Researcher: This site mixes exposed hydrophobic side chains with charged ones, across a helix and neighbouring strands. A binder has to cover the greasy parts without leaving buried polar groups unpaired. The target is a SnoaL-like domain-containing protein from Flavobacterium, and the binder is a nanobody.

Target: MDDEDLRTKRVVETFLEQLGNKDPEKIASCFAENIDWYIFESPKFPWTGRRTKRSDVAVVFKTLFSYFVENKDKFLLDSFIIDGNEAAIFAQLGRRFKNSDKDFLMYIAIHFKVENGKISKFYLYEQTPILEKAYE

Starting nanobody: QVQLQESGGGLVQAGGSLRLSCAASGSISRRYLMGWYRQAPGKQRELVAHSQSYGFTEYADSVKGRFTISRDNAKNTVYLQMNSLKPEDTAVYYCNAARFDRGLNEYDYWGQGTQVTVSS

Modeller: All structures and outcomes here are a model's predictions, plausible but never measured. Numbering runs sequentially along each chain, not by an antibody scheme. Each candidate mutates the baseline, the best nanobody so far, and is compared with it.

Researcher: What does D101K in CDR3 do?

Modeller: It is predicted to be tolerated, with no gain. Aspartate has no lasting contact and lysine only grazes target D78, so the baseline stays.

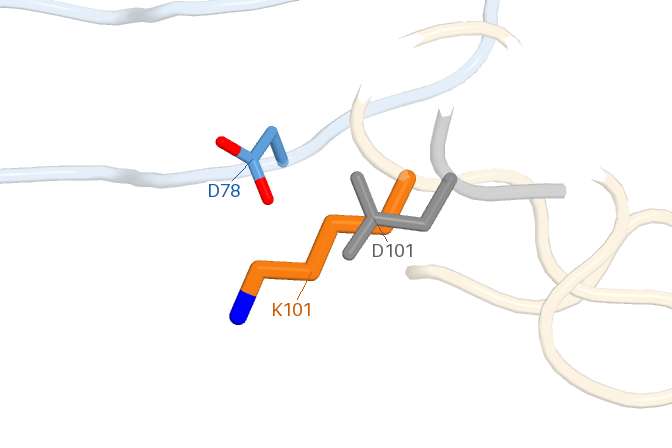
D101K beside target D78, with the old side chain gray, the new one orange and target residues blue. In every panel, a dashed line is a polar contact in that particular model; some don't hold up in repeat predictions, and the text doesn't count them.

Researcher: And Y54K in CDR2?

Modeller: That is expected to hurt badly. Tyrosine hydrogen-bonds to target E13 and lies against E13, L16, E17 and F75. With lysine no reliable pose emerges, perhaps because a flexible, charged chain cannot replace the ring.

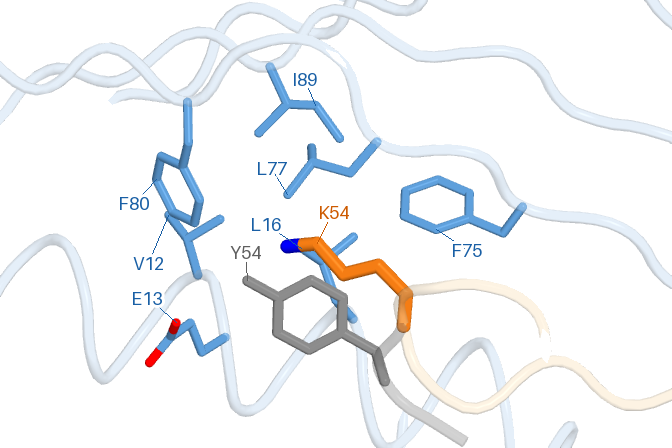
Y54K overlaid on the baseline pose, near target E13, L16 and F75.

Researcher: T57K, in the same loop?

Modeller: The prediction is neutral, so it is not kept. Threonine brushes target N71 and D73, whereas lysine makes a backbone hydrogen bond with D73. Binder D61 gains a salt bridge to target K72, but binder Q52 loses its bond to D73.

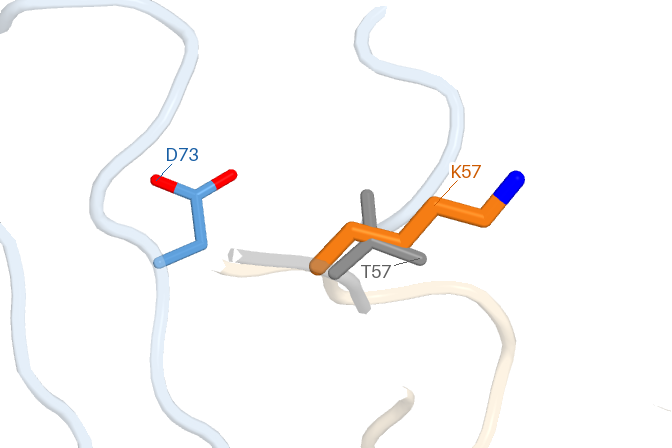
T57K beside target D73.

Researcher: What about Q52Y, F56A and E58W together?

Modeller: They are predicted to be very damaging. In the baseline, Q52 bonds to the backbone of target D73 and F75, F56 covers target L19, G20 and F75, and E58 pairs with target K74. Replacing all three leaves the pose uncertain and the blame unassigned.

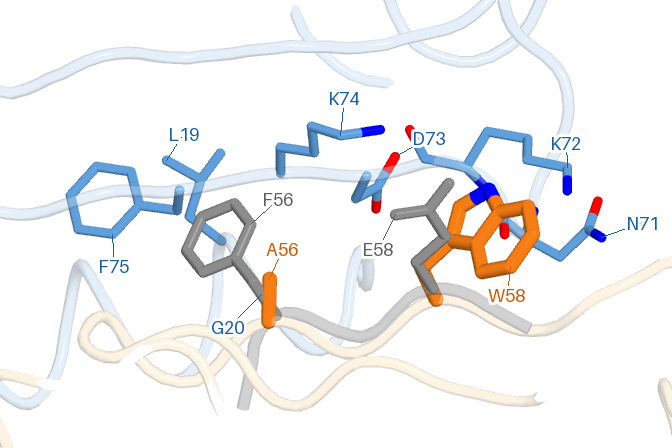
F56A and E58W overlaid on the baseline pose, near target L19, G20, K74 and F75.

Researcher: R31N in CDR1, with G55S and T57G?

Modeller: This candidate is expected to hurt. S55 gains hydrogen bonds to target E17 and N21, and G57 to the target's D73 backbone. However, R31's bond to the backbone of target D78 goes, as does Y54's packing against target E17. The losses may outweigh the additions.

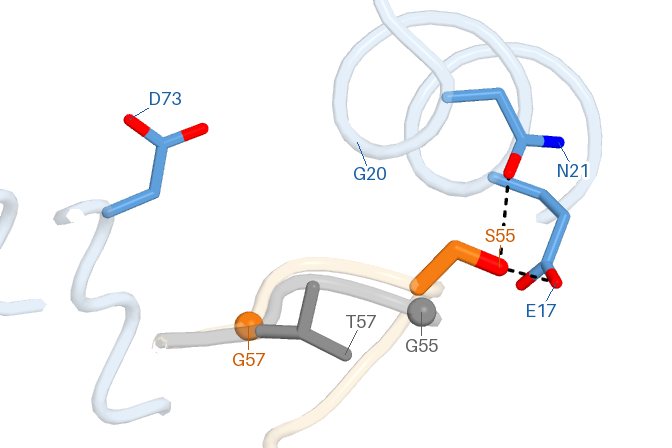
G55S and T57G with target E17, G20, N21 and D73.

Researcher: How does Y54W fare?

Modeller: It is predicted to be damaging. Tryptophan reaches further, to target L77 and F80, but gives up the hydrogen bond to E13. Binder Q52 and S53 also lose contacts, suggesting that the bigger ring shifts the loop.

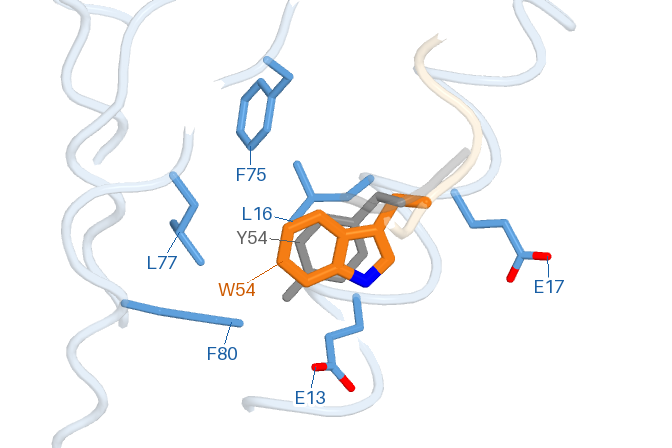
Y54W among target E13, L16, F75, L77 and F80.

Researcher: Take G55L, Y59R and R102S.

Modeller: Together they are expected to hurt severely, leaving no dependable pose. Originally G55 skims target G20, Y59's backbone bonds to target N71 and K72, and R102 rests on target Y107. Leucine might crowd the helix, but its effect is not isolated.

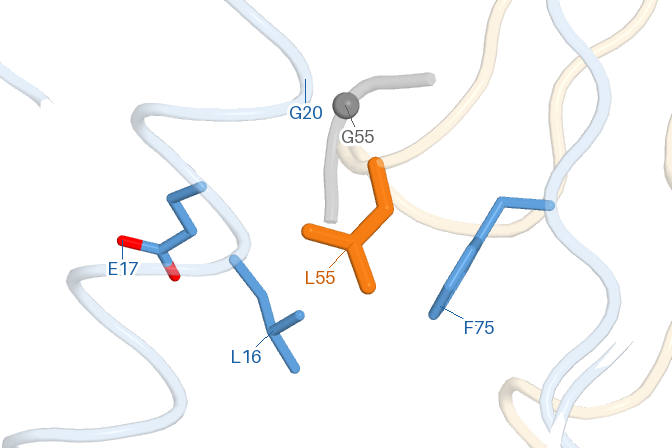
G55L overlaid on the baseline pose, near target L16, E17, G20 and F75.

Researcher: And R102S alone?

Modeller: It is predicted to be tolerated, and the baseline stands. The contact with target Y107 disappears, while binder R30 and D61 gain salt bridges to target E17 and K72. The previous damage therefore probably involves G55L or Y59R.

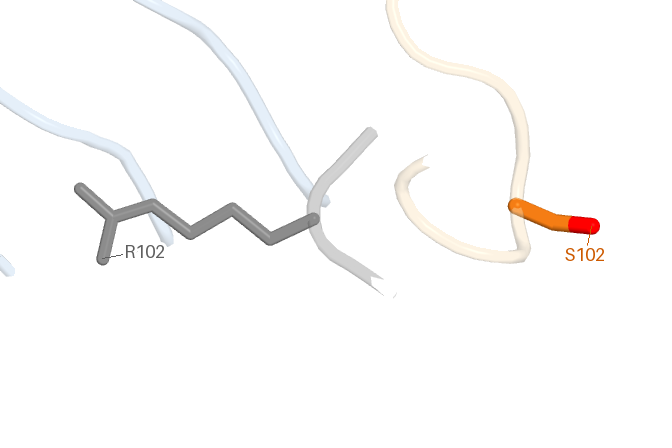
R102S, with no target residue close enough to draw.

Researcher: What happens with G55N?

Modeller: Little change is expected, and glycine stays. Asparagine adds a hydrogen bond to target N21, possibly offset by Q52 losing its bond to target D73 and S53 its packing on target F75.

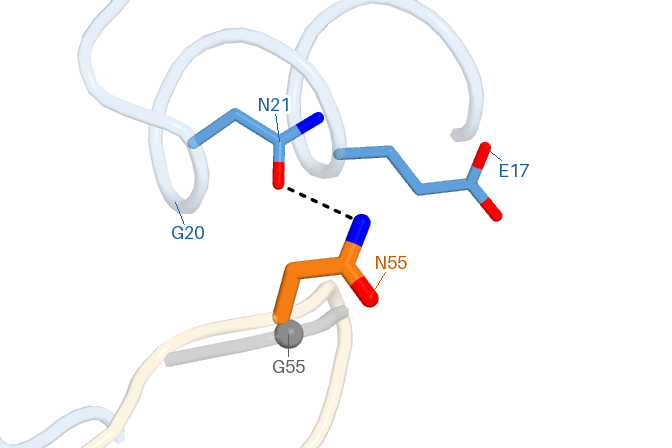
G55N with target E17, G20 and N21.

Researcher: Y54H?

Modeller: Histidine is predicted to be highly damaging, and the nanobody cannot be placed reliably. Its smaller, more polar ring probably covers target L16 and F75 less well than tyrosine.

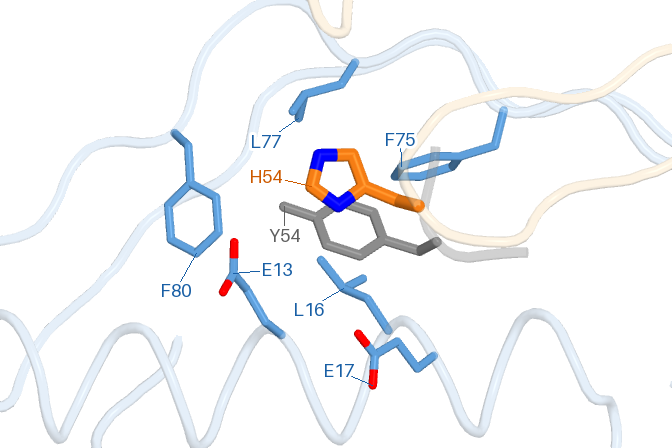
Y54H overlaid on the baseline pose, near target E13, L16 and F75.

Researcher: How about R30K, F56L and F100W?

Modeller: That set is expected to hurt greatly. R30 hardly meets target E13, but F56 sits on target L19, G20 and F75, and F100 on target L76. With no trustworthy pose afterwards, the contacts cannot identify a culprit.

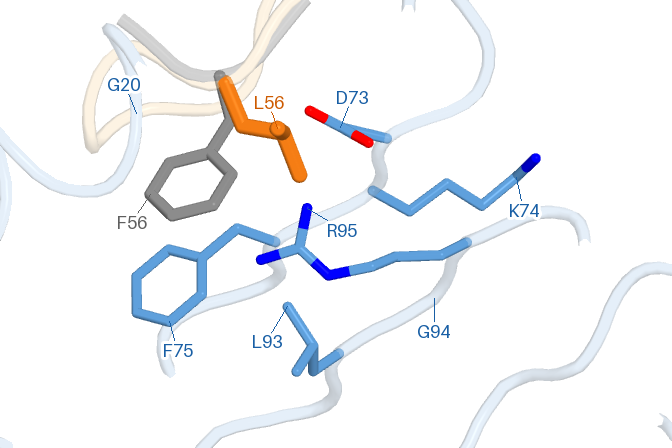
F56L overlaid on the baseline pose, near target G20, F75 and L93.

Researcher: Y54R, F56Q and Y59N?

Modeller: These are predicted to be damaging, and the nanobody docks differently. R54 and N59 hold none of the tyrosines' contacts, and Q56 lands on target L77 and D78. The original rings may help set the orientation.

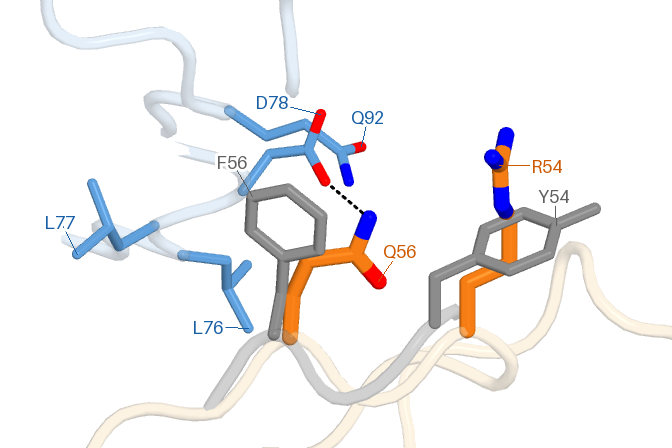
F56Q and Y54R with target L76, L77, D78 and Q92.

Researcher: What of R31Y, Y54L and F100P?

Modeller: They are expected to hurt a great deal, and no pose is convincing. The candidate replaces the arginine that bonds to target D78 and the rings lying on target L16 and L76. Proline could also distort CDR3, but the causes are inseparable.

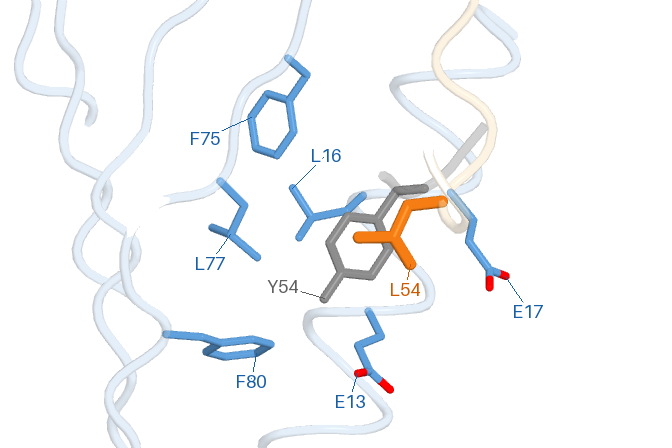
Y54L near target E13, L16, E17 and F75.

Researcher: F56M by itself?

Modeller: It is predicted to be very damaging, with no settled pose. Methionine is hydrophobic too, so the surface at target L19, G20 and F75 seems to need a flat ring. Glycine's lack of a side chain can leave room for one against a helix.

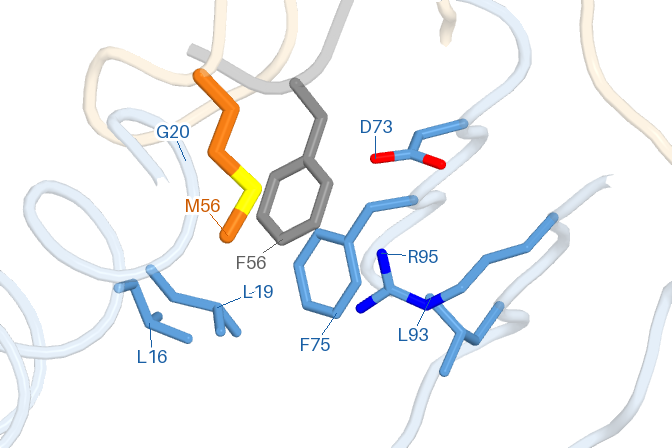
F56M near target L19, G20 and F75.

Researcher: R31G, F56W and G103Y?

Modeller: This combination is expected to help and becomes the baseline. W56 keeps phenylalanine's contacts, adds target D73, K74 and R95, and hydrogen-bonds to the backbone of L16, presumably through its indole NH. Binder S53 gains bonds to the backbone of target F75 and L77. G31 loses arginine's bond to target D78, and Y103 has no stable contact. Tryptophan is a plausible contributor, though no candidate isolates it.

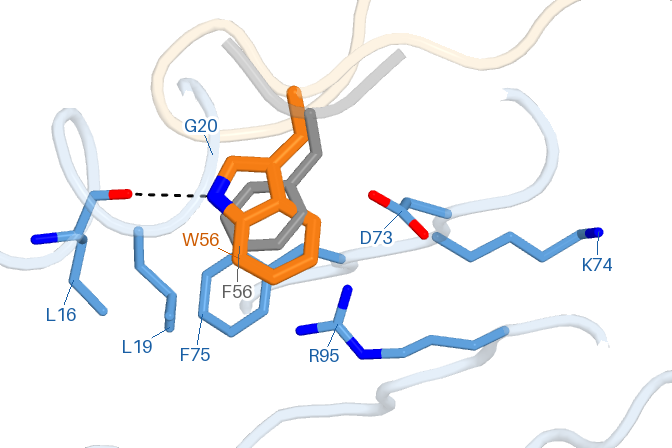
F56W among target L16, L19, G20, F75 and R95.

Researcher: R30K, F100G and D101K?

Modeller: They are predicted to be advantageous, and all carry forward. None of the replaced residues holds the target steadily in this baseline. K30 forms a salt bridge with target E13, G100 stays free and K101 grazes target Q92, while S53 loses its bonds to target F75. Charge pairing or loop flexibility could explain the gain.

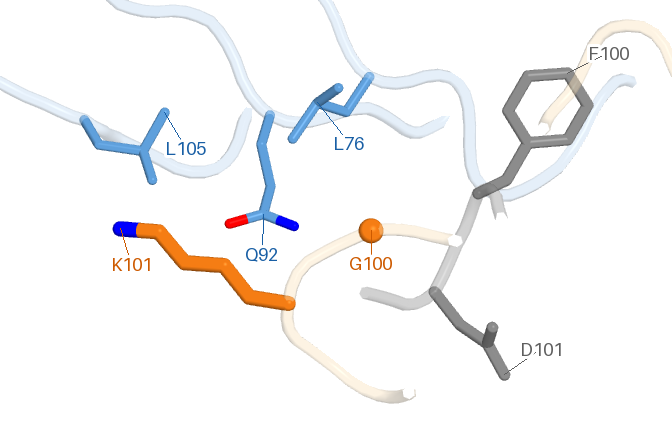
F100G and D101K with target L76, Q92 and L105.

Researcher: Q52Y, S53L and Y54F?

Modeller: The trio is predicted to be tolerated, without displacing the baseline. Y52 trades hydrogen bonds for packing along target K74, F75 and L76, and position 53 moves from target F75 to L77. F54 keeps tyrosine's packing without the bond to target E13, so the hydroxyl looks dispensable, at least in this company.

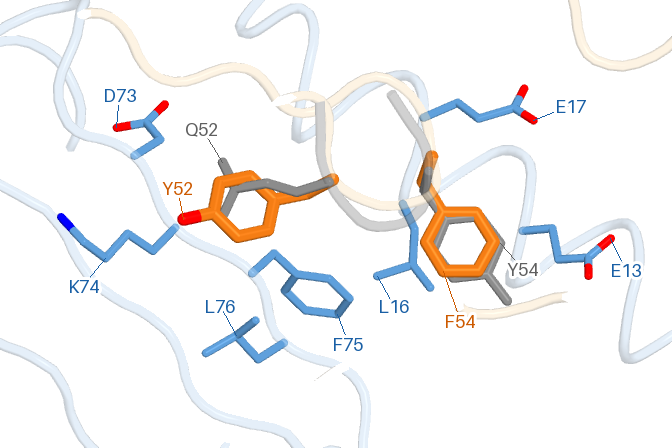
Y54F and Q52Y with target E13, L16, K74, F75 and L76.

Researcher: And E106L in CDR3?

Modeller: It is expected to help, and is kept. Glutamate has no stable contact and leucine only brushes target L76, so the benefit may be indirect. Binder Y103 now lies against target K74 and L76, and K101 bonds to the backbone of target D78. Removing a charge near a hydrophobic patch may let CDR3 settle closer.

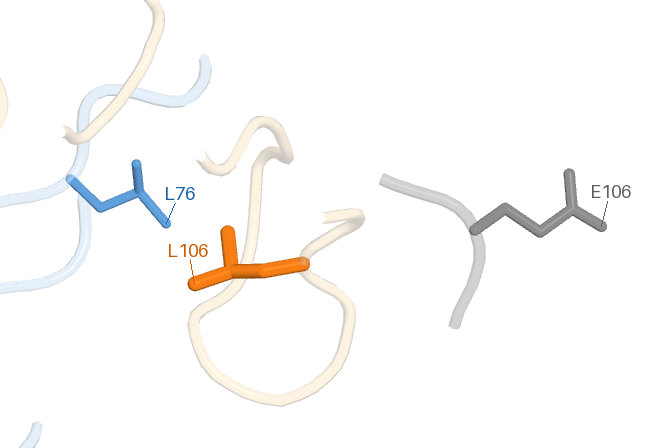
E106L beside target L76.

Researcher: Which design is best overall?

Modeller: The one carrying R30K, R31G, F56W, F100G, D101K, G103Y and E106L. It is predicted to be far better than the start, with a confidently modelled interface.

Final nanobody: QVQLQESGGGLVQAGGSLRLSCAASGSISKGYLMGWYRQAPGKQRELVAHSQSYGWTEYADSVKGRFTISRDNAKNTVYLQMNSLKPEDTAVYYCNAARGKRYLNLYDYWGQGTQVTVSS

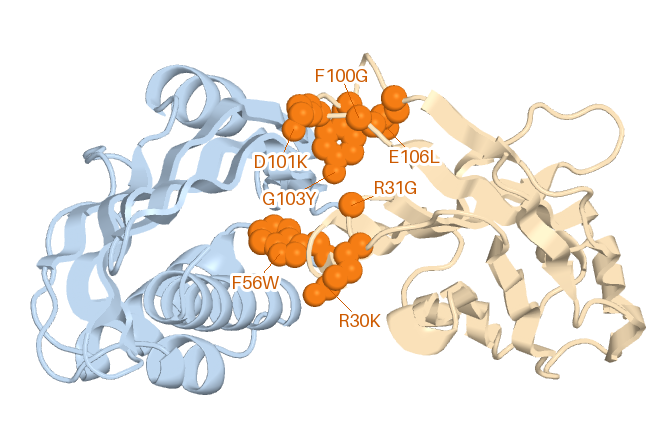
The final complex, with the target pale blue, the binder pale orange and side chains that differ from the start as orange spheres.

Researcher: So what does this target want from a binder?

Modeller: The predictions favor two CDR2 rings against the target's helix and F75: tyrosine, or possibly phenylalanine, at 54, and a large aromatic at 56, tryptophan in the best design. Around them, binder Q52, S53 and Y59 hydrogen-bond along the target stretch from N71 to L77. Binder L33 and Y103 cover target L76, and leucine is preferred to glutamate at 106. Binder E58, D61 and K101 complement the charges of target K74, R96 and D78, respectively.

The predictions disfavor lysine, histidine or tryptophan at 54, and every candidate lacking a ring at 56 fares worse. Extra hydrogen bonds at 55 or 57 bring no predicted gain when neighbouring contacts are lost in exchange.